# Shaping a nanobody against a CbrC family protein

The target, a CbrC family protein from Planctomycetia: MGTIFRYIDDSILPHYVEKEKHCQVCEQEKPQYQIYIDIEFEDSVEQYFSACAECIRKIPLRYFSPKDDEGIIQQLVNQHHPKGTKSASQRFAMMVNICDEYRRTPRLPNFIQHDDWPHCCGDFAEFIGDAGETFFGPYHEFEWWGPENDGALEYGLEGMIGGEDRVSLFRCLACEKKYWTFQCT

The starting binder, a nanobody: QVQLQESGGGLVQAGGSLRLSCAASGSNFSTNSYGWYRQAPGKEREFVAGITIAGLTAYADSVKGRFTISRDNAKNTVYLQMNSLKPEDTAVYYCAVYTPNYSAFDPSETDIIAYWGQGTQVTVSS

Here is the predicted structure of the unmutated complex.
Amino acid sequence: MGTIFRYIDDSILPHYVEKEKHCQVCEQEKPQYQIYIDIEFEDSVEQYFSACAECIRKIPLRYFSPKDDEGIIQQLVNQHHPKGTKSASQRFAMMVNICDEYRRTPRLPNFIQHDDWPHCCGDFAEFIGDAGETFFGPYHEFEWWGPENDGALEYGLEGMIGGEDRVSLFRCLACEKKYWTFQCT
Amino acid sequence: QVQLQESGGGLVQAGGSLRLSCAASGSNFSTNSYGWYRQAPGKEREFVAGITIAGLTAYADSVKGRFTISRDNAKNTVYLQMNSLKPEDTAVYYCAVYTPNYSAFDPSETDIIAYWGQGTQVTVSS
């Protein structure tokens, strides 16, 4: 489980720091991550930012682009914590925490077309790197996360390594089940 | 730093309806999740309904299907529409604002409530 971002493994995080040395929010020299935010000014201008983890925590949540994630989060929490194991209040508090954390998580995985973050055991999985770039096997335990008719399945995980697009790897925070994703243009 | 002011309480007959409003003042309304709680005389405060920043809702079983929580970000206001009211709904109703707890995956409700309103009385007569 990540200590800087819950859904990003601490060991791989340094490989995804932006080239810029200074946080665009606090202007201090700190490791920075790419985020995309919708800033509502009088003219409603959207801006790309490179920001440190501390500042990412401080940006008002409304500025983070909607991810169509809350329906998934409600379903995950309610199915994993059915009536009688957690109160409605406890489940709602979990939804609040997961939604806030997920929206603030830098989109380091290779999601070219859309966010498709693996989820398991009532939570999002932890991103543990890109195959052949920041994670070097073994790969045999990873299961495909995506449409069952996707062309990537014909080549398999290892067959997709080394192309123009990255093979992103994930691990469930609770049961440690492992997933791979792939998206291309 | 966030101030919460409830209104819309009062006396109503069983089967009736009321709409509670919670006006939030401060710089952060649209970045917060909100909840309604209630406390009847001699009882502990209990969760009624919650709404996330994106409008996802949750309800206590005792009010599901009768109460609806909503929010209007332009007016910095959270609402609780209460229909088919029963005498057991009699309580002081409180608005609450949530602060996420990043160090706890499974927080109790009290770990993430930052501020409470003053409360508004709802009395349902038979």

The site is mostly helical. Target residues A88 to R104 offer nonpolar surface at F92, A93, V96 and I98, beside polar N97 and D100. Target R6, P60 to R62, and E70 flank them. The binder engages mainly through its CDR2 and CDR3 loops, helped by framework F47. Numbering is sequential along each chain and follows no antibody scheme.

All structures and binding outcomes here are computed, not measured. Each step mutates the running best, initially the starting binder.

## 1. Positions 53, 56 and 58

CDR2 receives I to S at position 53, L to Q at position 56 and A to P at position 58. Binder I53 rests against target L61 and R62, L56 against target E70, and A58 against target F92.

Predicted affinity is far lower, and no reliable pose emerges. Lost nonpolar packing or a proline-distorted backbone could be responsible.

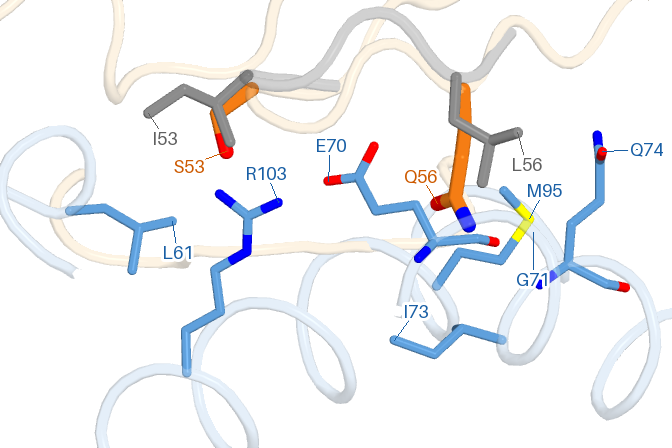
Positions 53 (I to S) and 56 (L to Q), superposed near target L61 and E70, with old side chains gray, new ones orange and target residues blue. Here and below, any dashes link polar atoms that lie close in one sampled model; the discussion ignores those that don't recur across predictions.

## 2. Positions 103, 105 and 107

The CDR3 mutations are S to G at position 103, F to R at position 105 and P to V at position 107. Binder S103 has no steady partner, F105 lies against target R6 and I98, and P107 grazes target A93 and N97.

This design is predicted to bind better and becomes the running best. V107 contacts target R6, N97 and I98, adding a backbone hydrogen bond to N97. R105 makes one to target R6, while G103 contributes little contact. Better loop anchoring is plausible, though no single mutation can be credited.

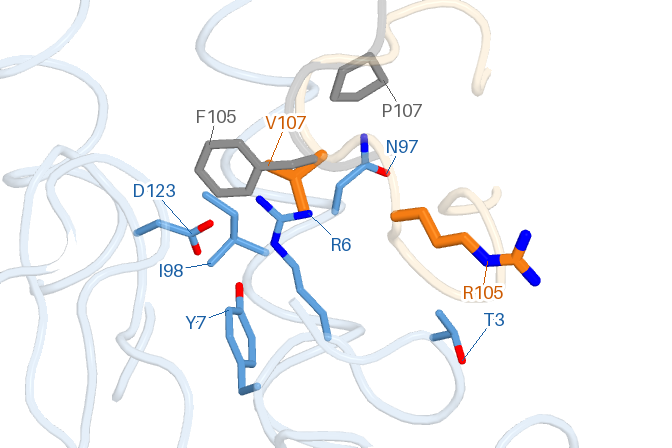
Positions 105 (F to R) and 107 (P to V), superposed near target R6, N97 and I98.

## 3. Positions 52 and 98

Next come T to Q at position 52 and Y to L at position 98. Both old residues touch target F92, and T52 hydrogen-bonds to target E70.

The variant ranks lower. Both replacements retain the F92 contact and Q52 reaches target M95 and V96, but the E70 bond and CDR3 backbone bonds to target R6 and N97 disappear. Extra packing apparently fails to compensate.

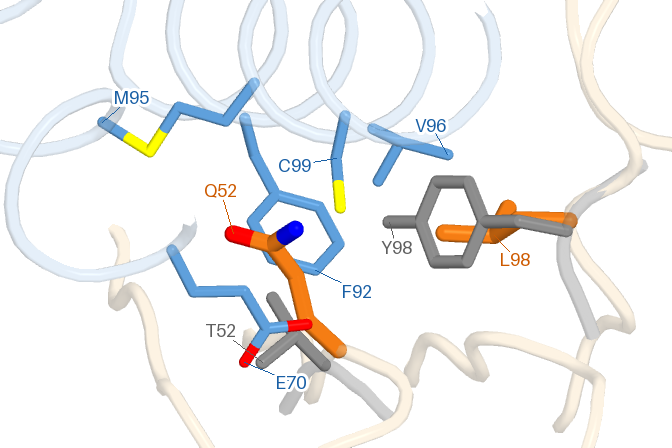
Positions 52 (T to Q) and 98 (Y to L), with target E70 and F92.

## 4. Positions 50 and 58

This step pairs G to Y at position 50 with A to W at position 58. G50 just reaches target F92, and A58 sits against it.

The pair is predicted to be severely damaging, leaving no dependable pose. The new rings may crowd the space that target F92 occupies.

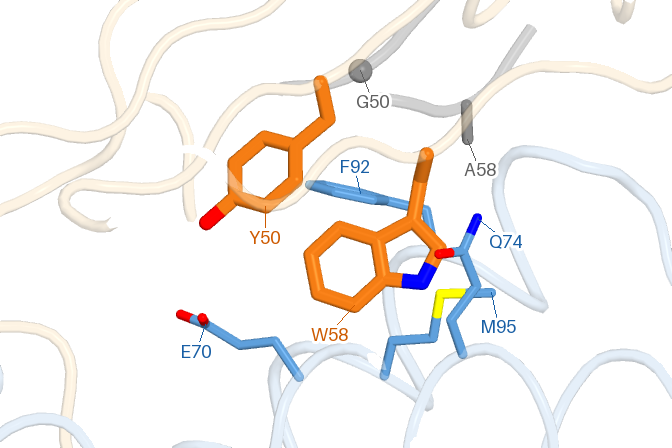
Positions 50 (G to Y) and 58 (A to W), near target F92 and M95.

## 5. Positions 56 and 112

Here L to T at position 56 accompanies I to Y at position 112. L56 contacts target E70, Q74 and M95, and I112 covers target A93, V96 and N97.

Predicted affinity is lower. T56 hydrogen-bonds to target E70, but Y112 only brushes target N97, and CDR3 loses backbone bonds. Tyrosine may fit this largely nonpolar patch poorly.

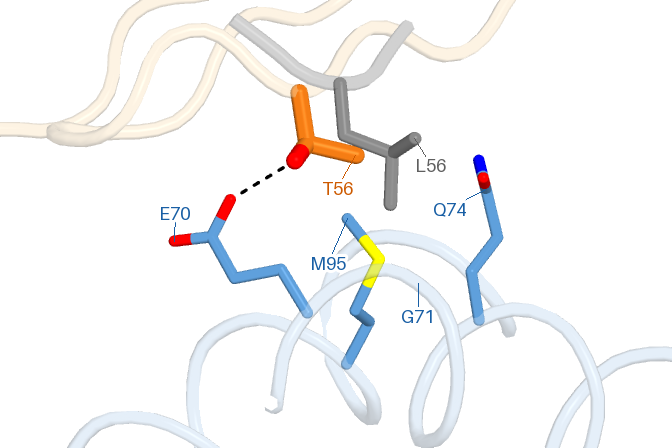
L to T at position 56, with target E70, Q74 and M95.

## 6. Positions 56 and 105

The mutations are L to P at position 56 and R to L at position 105. L56 lies against target E70, Q74 and M95, while R105 has a backbone bond to target R6.

The result is predicted to bind worse. P56 loses target M95, and L105 exchanges its bond for packing against target R6, I98 and D123. Binder A104 also loses its bond to target R6, suggesting looser anchoring.

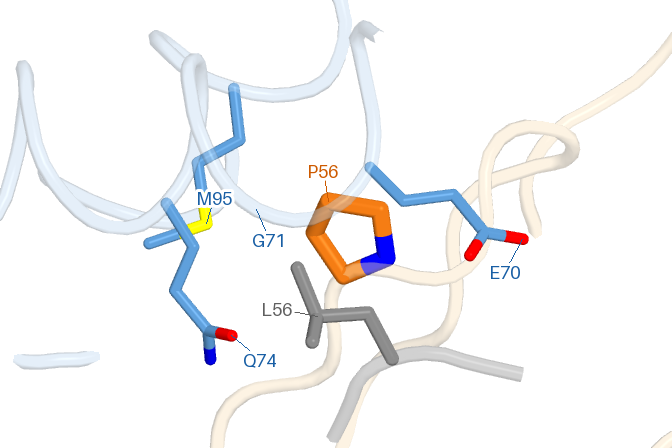
L to P at position 56, beside target E70, Q74 and M95.

## 7. Positions 101 and 105

Now N to G at position 101 joins R to L at position 105. The old residues make backbone bonds to target N97 and R6, respectively.

This combination ranks lower. G101 keeps its bond and L105 packs broadly, but as in step 6, binder A104 loses its bond to target R6 and V107 its packing there. Although other bonds form, the recurrence casts suspicion on L105 without isolating it.

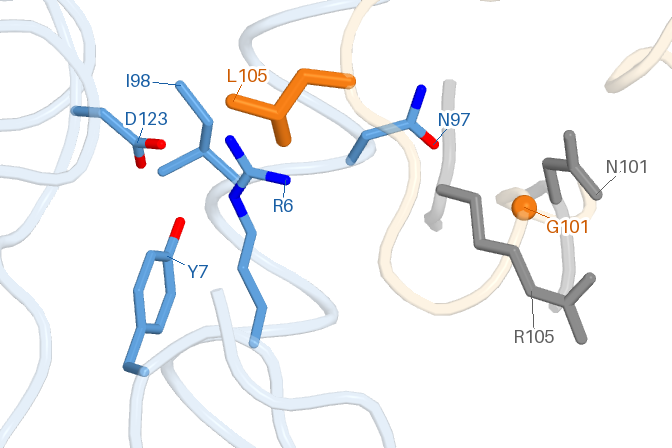
Positions 101 (N to G) and 105 (R to L), superposed near target R6 and N97.

## 8. Positions 50, 103 and 109

The binder takes G to F at position 50, G to Y at position 103 and E to N at position 109. G50 skims target F92, G103 skims target R57 and E101, and E109 has a backbone bond to target N97.

It is predicted to bind far worse and cannot be placed reliably. Either glycine position may lack room for a ring.

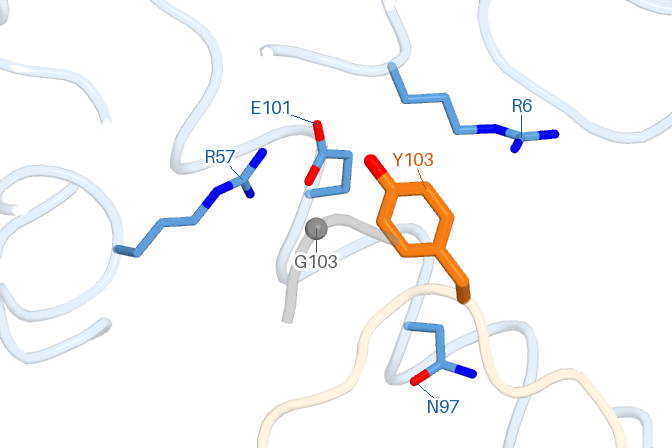
G to Y at position 103, superposed near target R57 and E101.

## 9. Positions 100 and 104

This step makes P to A at position 100 and A to D at position 104. P100 contacts target V96 and D100. A104 touches target E101 and has a backbone bond to target R6.

The mutations are predicted to be damaging. The pose shifts, A100 loses target V96, and D104 bonds to target N97 instead. Repulsion between D104 and target E101, or lost proline rigidity, could explain the movement.

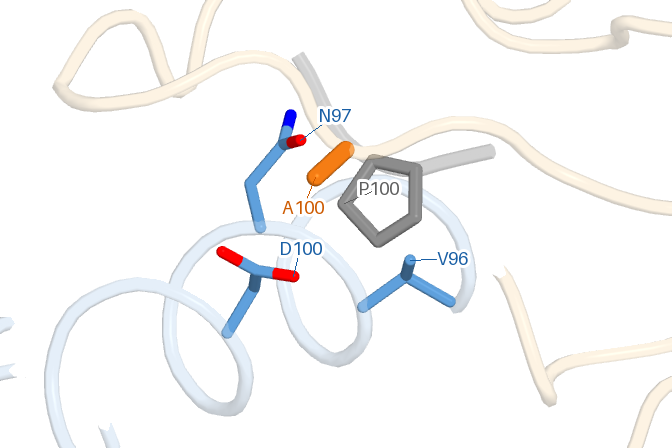
P to A at position 100, with target V96, N97 and D100.

## 10. Positions 34, 50 and 100

The mutations are Y to W at position 34, G to M at position 50 and P to D at position 100. Y34 and G50 lightly touch target F92, while P100 rests on target V96 and D100.

The design ranks far lower, without a trustworthy pose. Crowding around target F92 is one possible cause, and placing an acid beside target D100 is another.

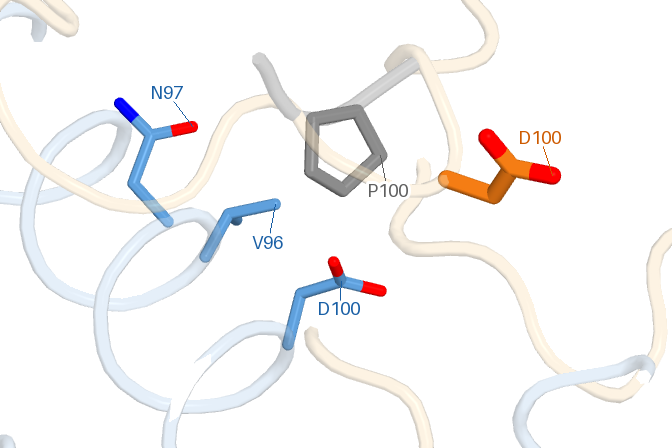
P to D at position 100, superposed near target V96 and D100.

## 11. Positions 50, 108 and 110

Here G to Y at position 50 comes with S to A at position 108 and T to R at position 110. G50 grazes target F92, S108 contacts target M94, and T110 meets target Q90 and A93.

Predicted affinity is much lower, and the binder's placement is uncertain. Bulk at position 50 is again a suspect, though the other mutations may contribute.

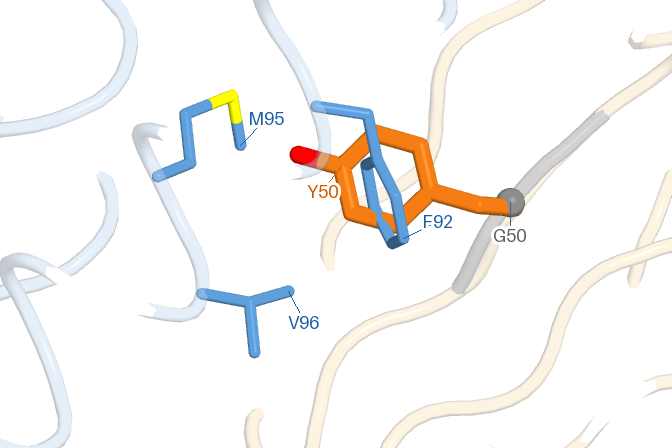
G to Y at position 50, superposed near target F92, M95 and V96.

## 12. Positions 53 and 112

Next are I to F at position 53 and I to L at position 112. I53 touches target L61, and I112 lies over target A93, V96 and N97.

The variant ranks higher, so both mutations carry forward. F53 spans target L61 and C99, while L112 keeps target A93 and N97. Binder Y102 gains hydrogen bonds to target D100 and R104, though T52 loses its bond to target E70. The ring's longer reach may help, but its effect is not isolated.

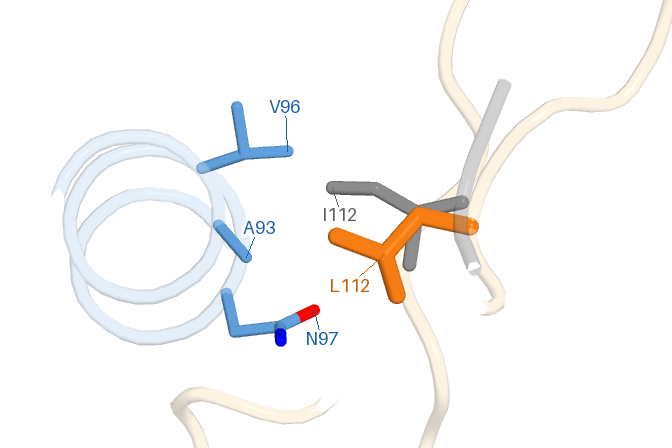
I to L at position 112, with target A93, V96 and N97.

## 13. Positions 50, 98 and 105

This step combines G to L at position 50, Y to W at position 98 and R to Y at position 105. G50 brushes target F92, Y98 contacts target F92 and V96, and R105 has its backbone bond to target R6.

The design is predicted to bind much worse. With no credible pose to inspect, overfilling the space around target F92 remains an inference.

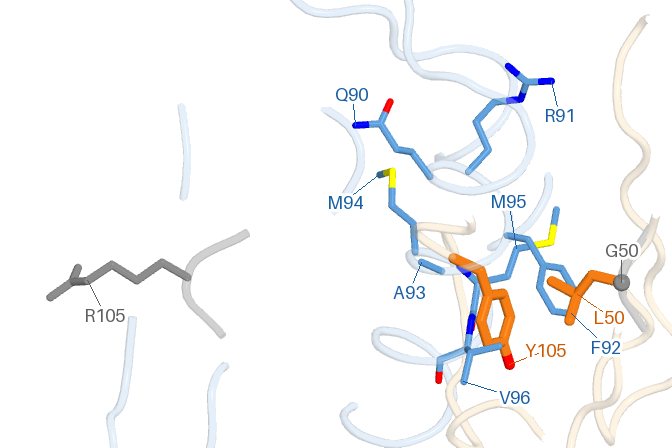
Positions 50 (G to L) and 105 (R to Y), superposed, with target Q90 to V96.

## 14. Positions 31 and 107

The mutations are T to S at position 31, in CDR1, and V to I at position 107. T31 touches target R62. V107 contacts target R6, N97 and I98, with a backbone bond to N97.

Predicted affinity is higher, making this the running best. S31 meets target P60 and L61 and hydrogen-bonds to the backbone of L61 and R62. I107 adds packing against target M94 and D123, plus a backbone-to-backbone bond with M94. Either set of gains might outweigh the loss of binder R105's bond to target R6.

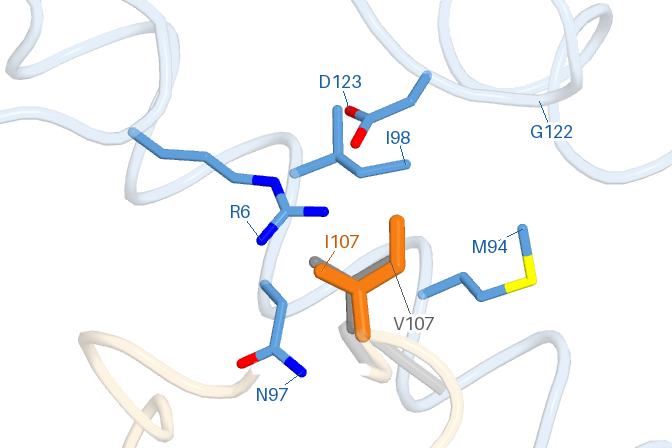
V to I at position 107, among target R6, M94, N97, I98 and D123.

## 15. Positions 107 and 110

Here I to P at position 107 accompanies T to D at position 110. I107 has the contacts just described, and T110 rests against target S89 and Q90.

The pair is predicted to be tolerated, ranking about the same, and the running best stays. P107 packs only against target I98 but keeps both backbone bonds. D110 hydrogen-bonds to target S89, and binder R105 regains its bond to target R6. These bonds may offset the reduced packing.

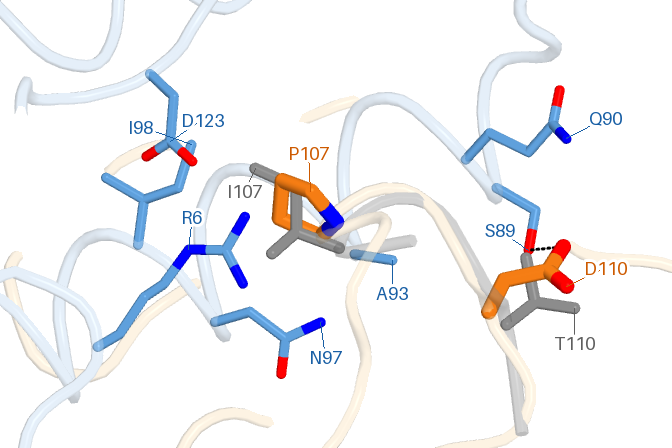
Positions 107 (I to P) and 110 (T to D), with target S89, Q90, N97 and I98.

## What this target wants from a binder

The overall best design comes from step 14: QVQLQESGGGLVQAGGSLRLSCAASGSNFSSNSYGWYRQAPGKEREFVAGITFAGLTAYADSVKGRFTISRDNAKNTVYLQMNSLKPEDTAVYYCAVYTPNYGARDISETDLIAYWGQGTQVTVSS

It carries S31, F53, G103, R105, I107 and L112 from steps 2, 12 and 14. It is predicted to bind far better than the start, with a confidently modelled interface.

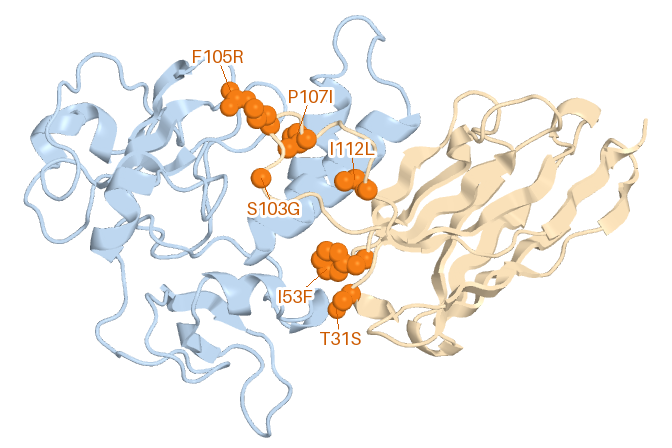
The final complex, with target pale blue, binder pale orange and side chains that differ from the start as orange spheres.

The predictions favor enclosing target F92 with binder F47, T52, A58 and Y98 while keeping glycine at position 50. Every variant with a larger residue there ranks far lower, although each also carries other mutations.

They also favor nonpolar binder side chains nearby: aromatic F53 against target L61 and C99, L56 against target E70 and I73, and aliphatic L112 over target A93 and V96. Small, polar S31 suits the target backbone at L61 and R62.

In CDR3, the favored pattern is backbone hydrogen bonding from binder N101, A104 and I107 to target N97, R6 and M94, with Y102 bonding to target D100. Position 107 suits a modest nonpolar residue.

Since all mutations come in groups, the warnings are tentative. The predictions disfavor added bulk around target F92, acids at binder positions 100 and 104, replacing L56, leucine at 105, tyrosine at 112, and packing gained at the expense of CDR3's backbone bonds.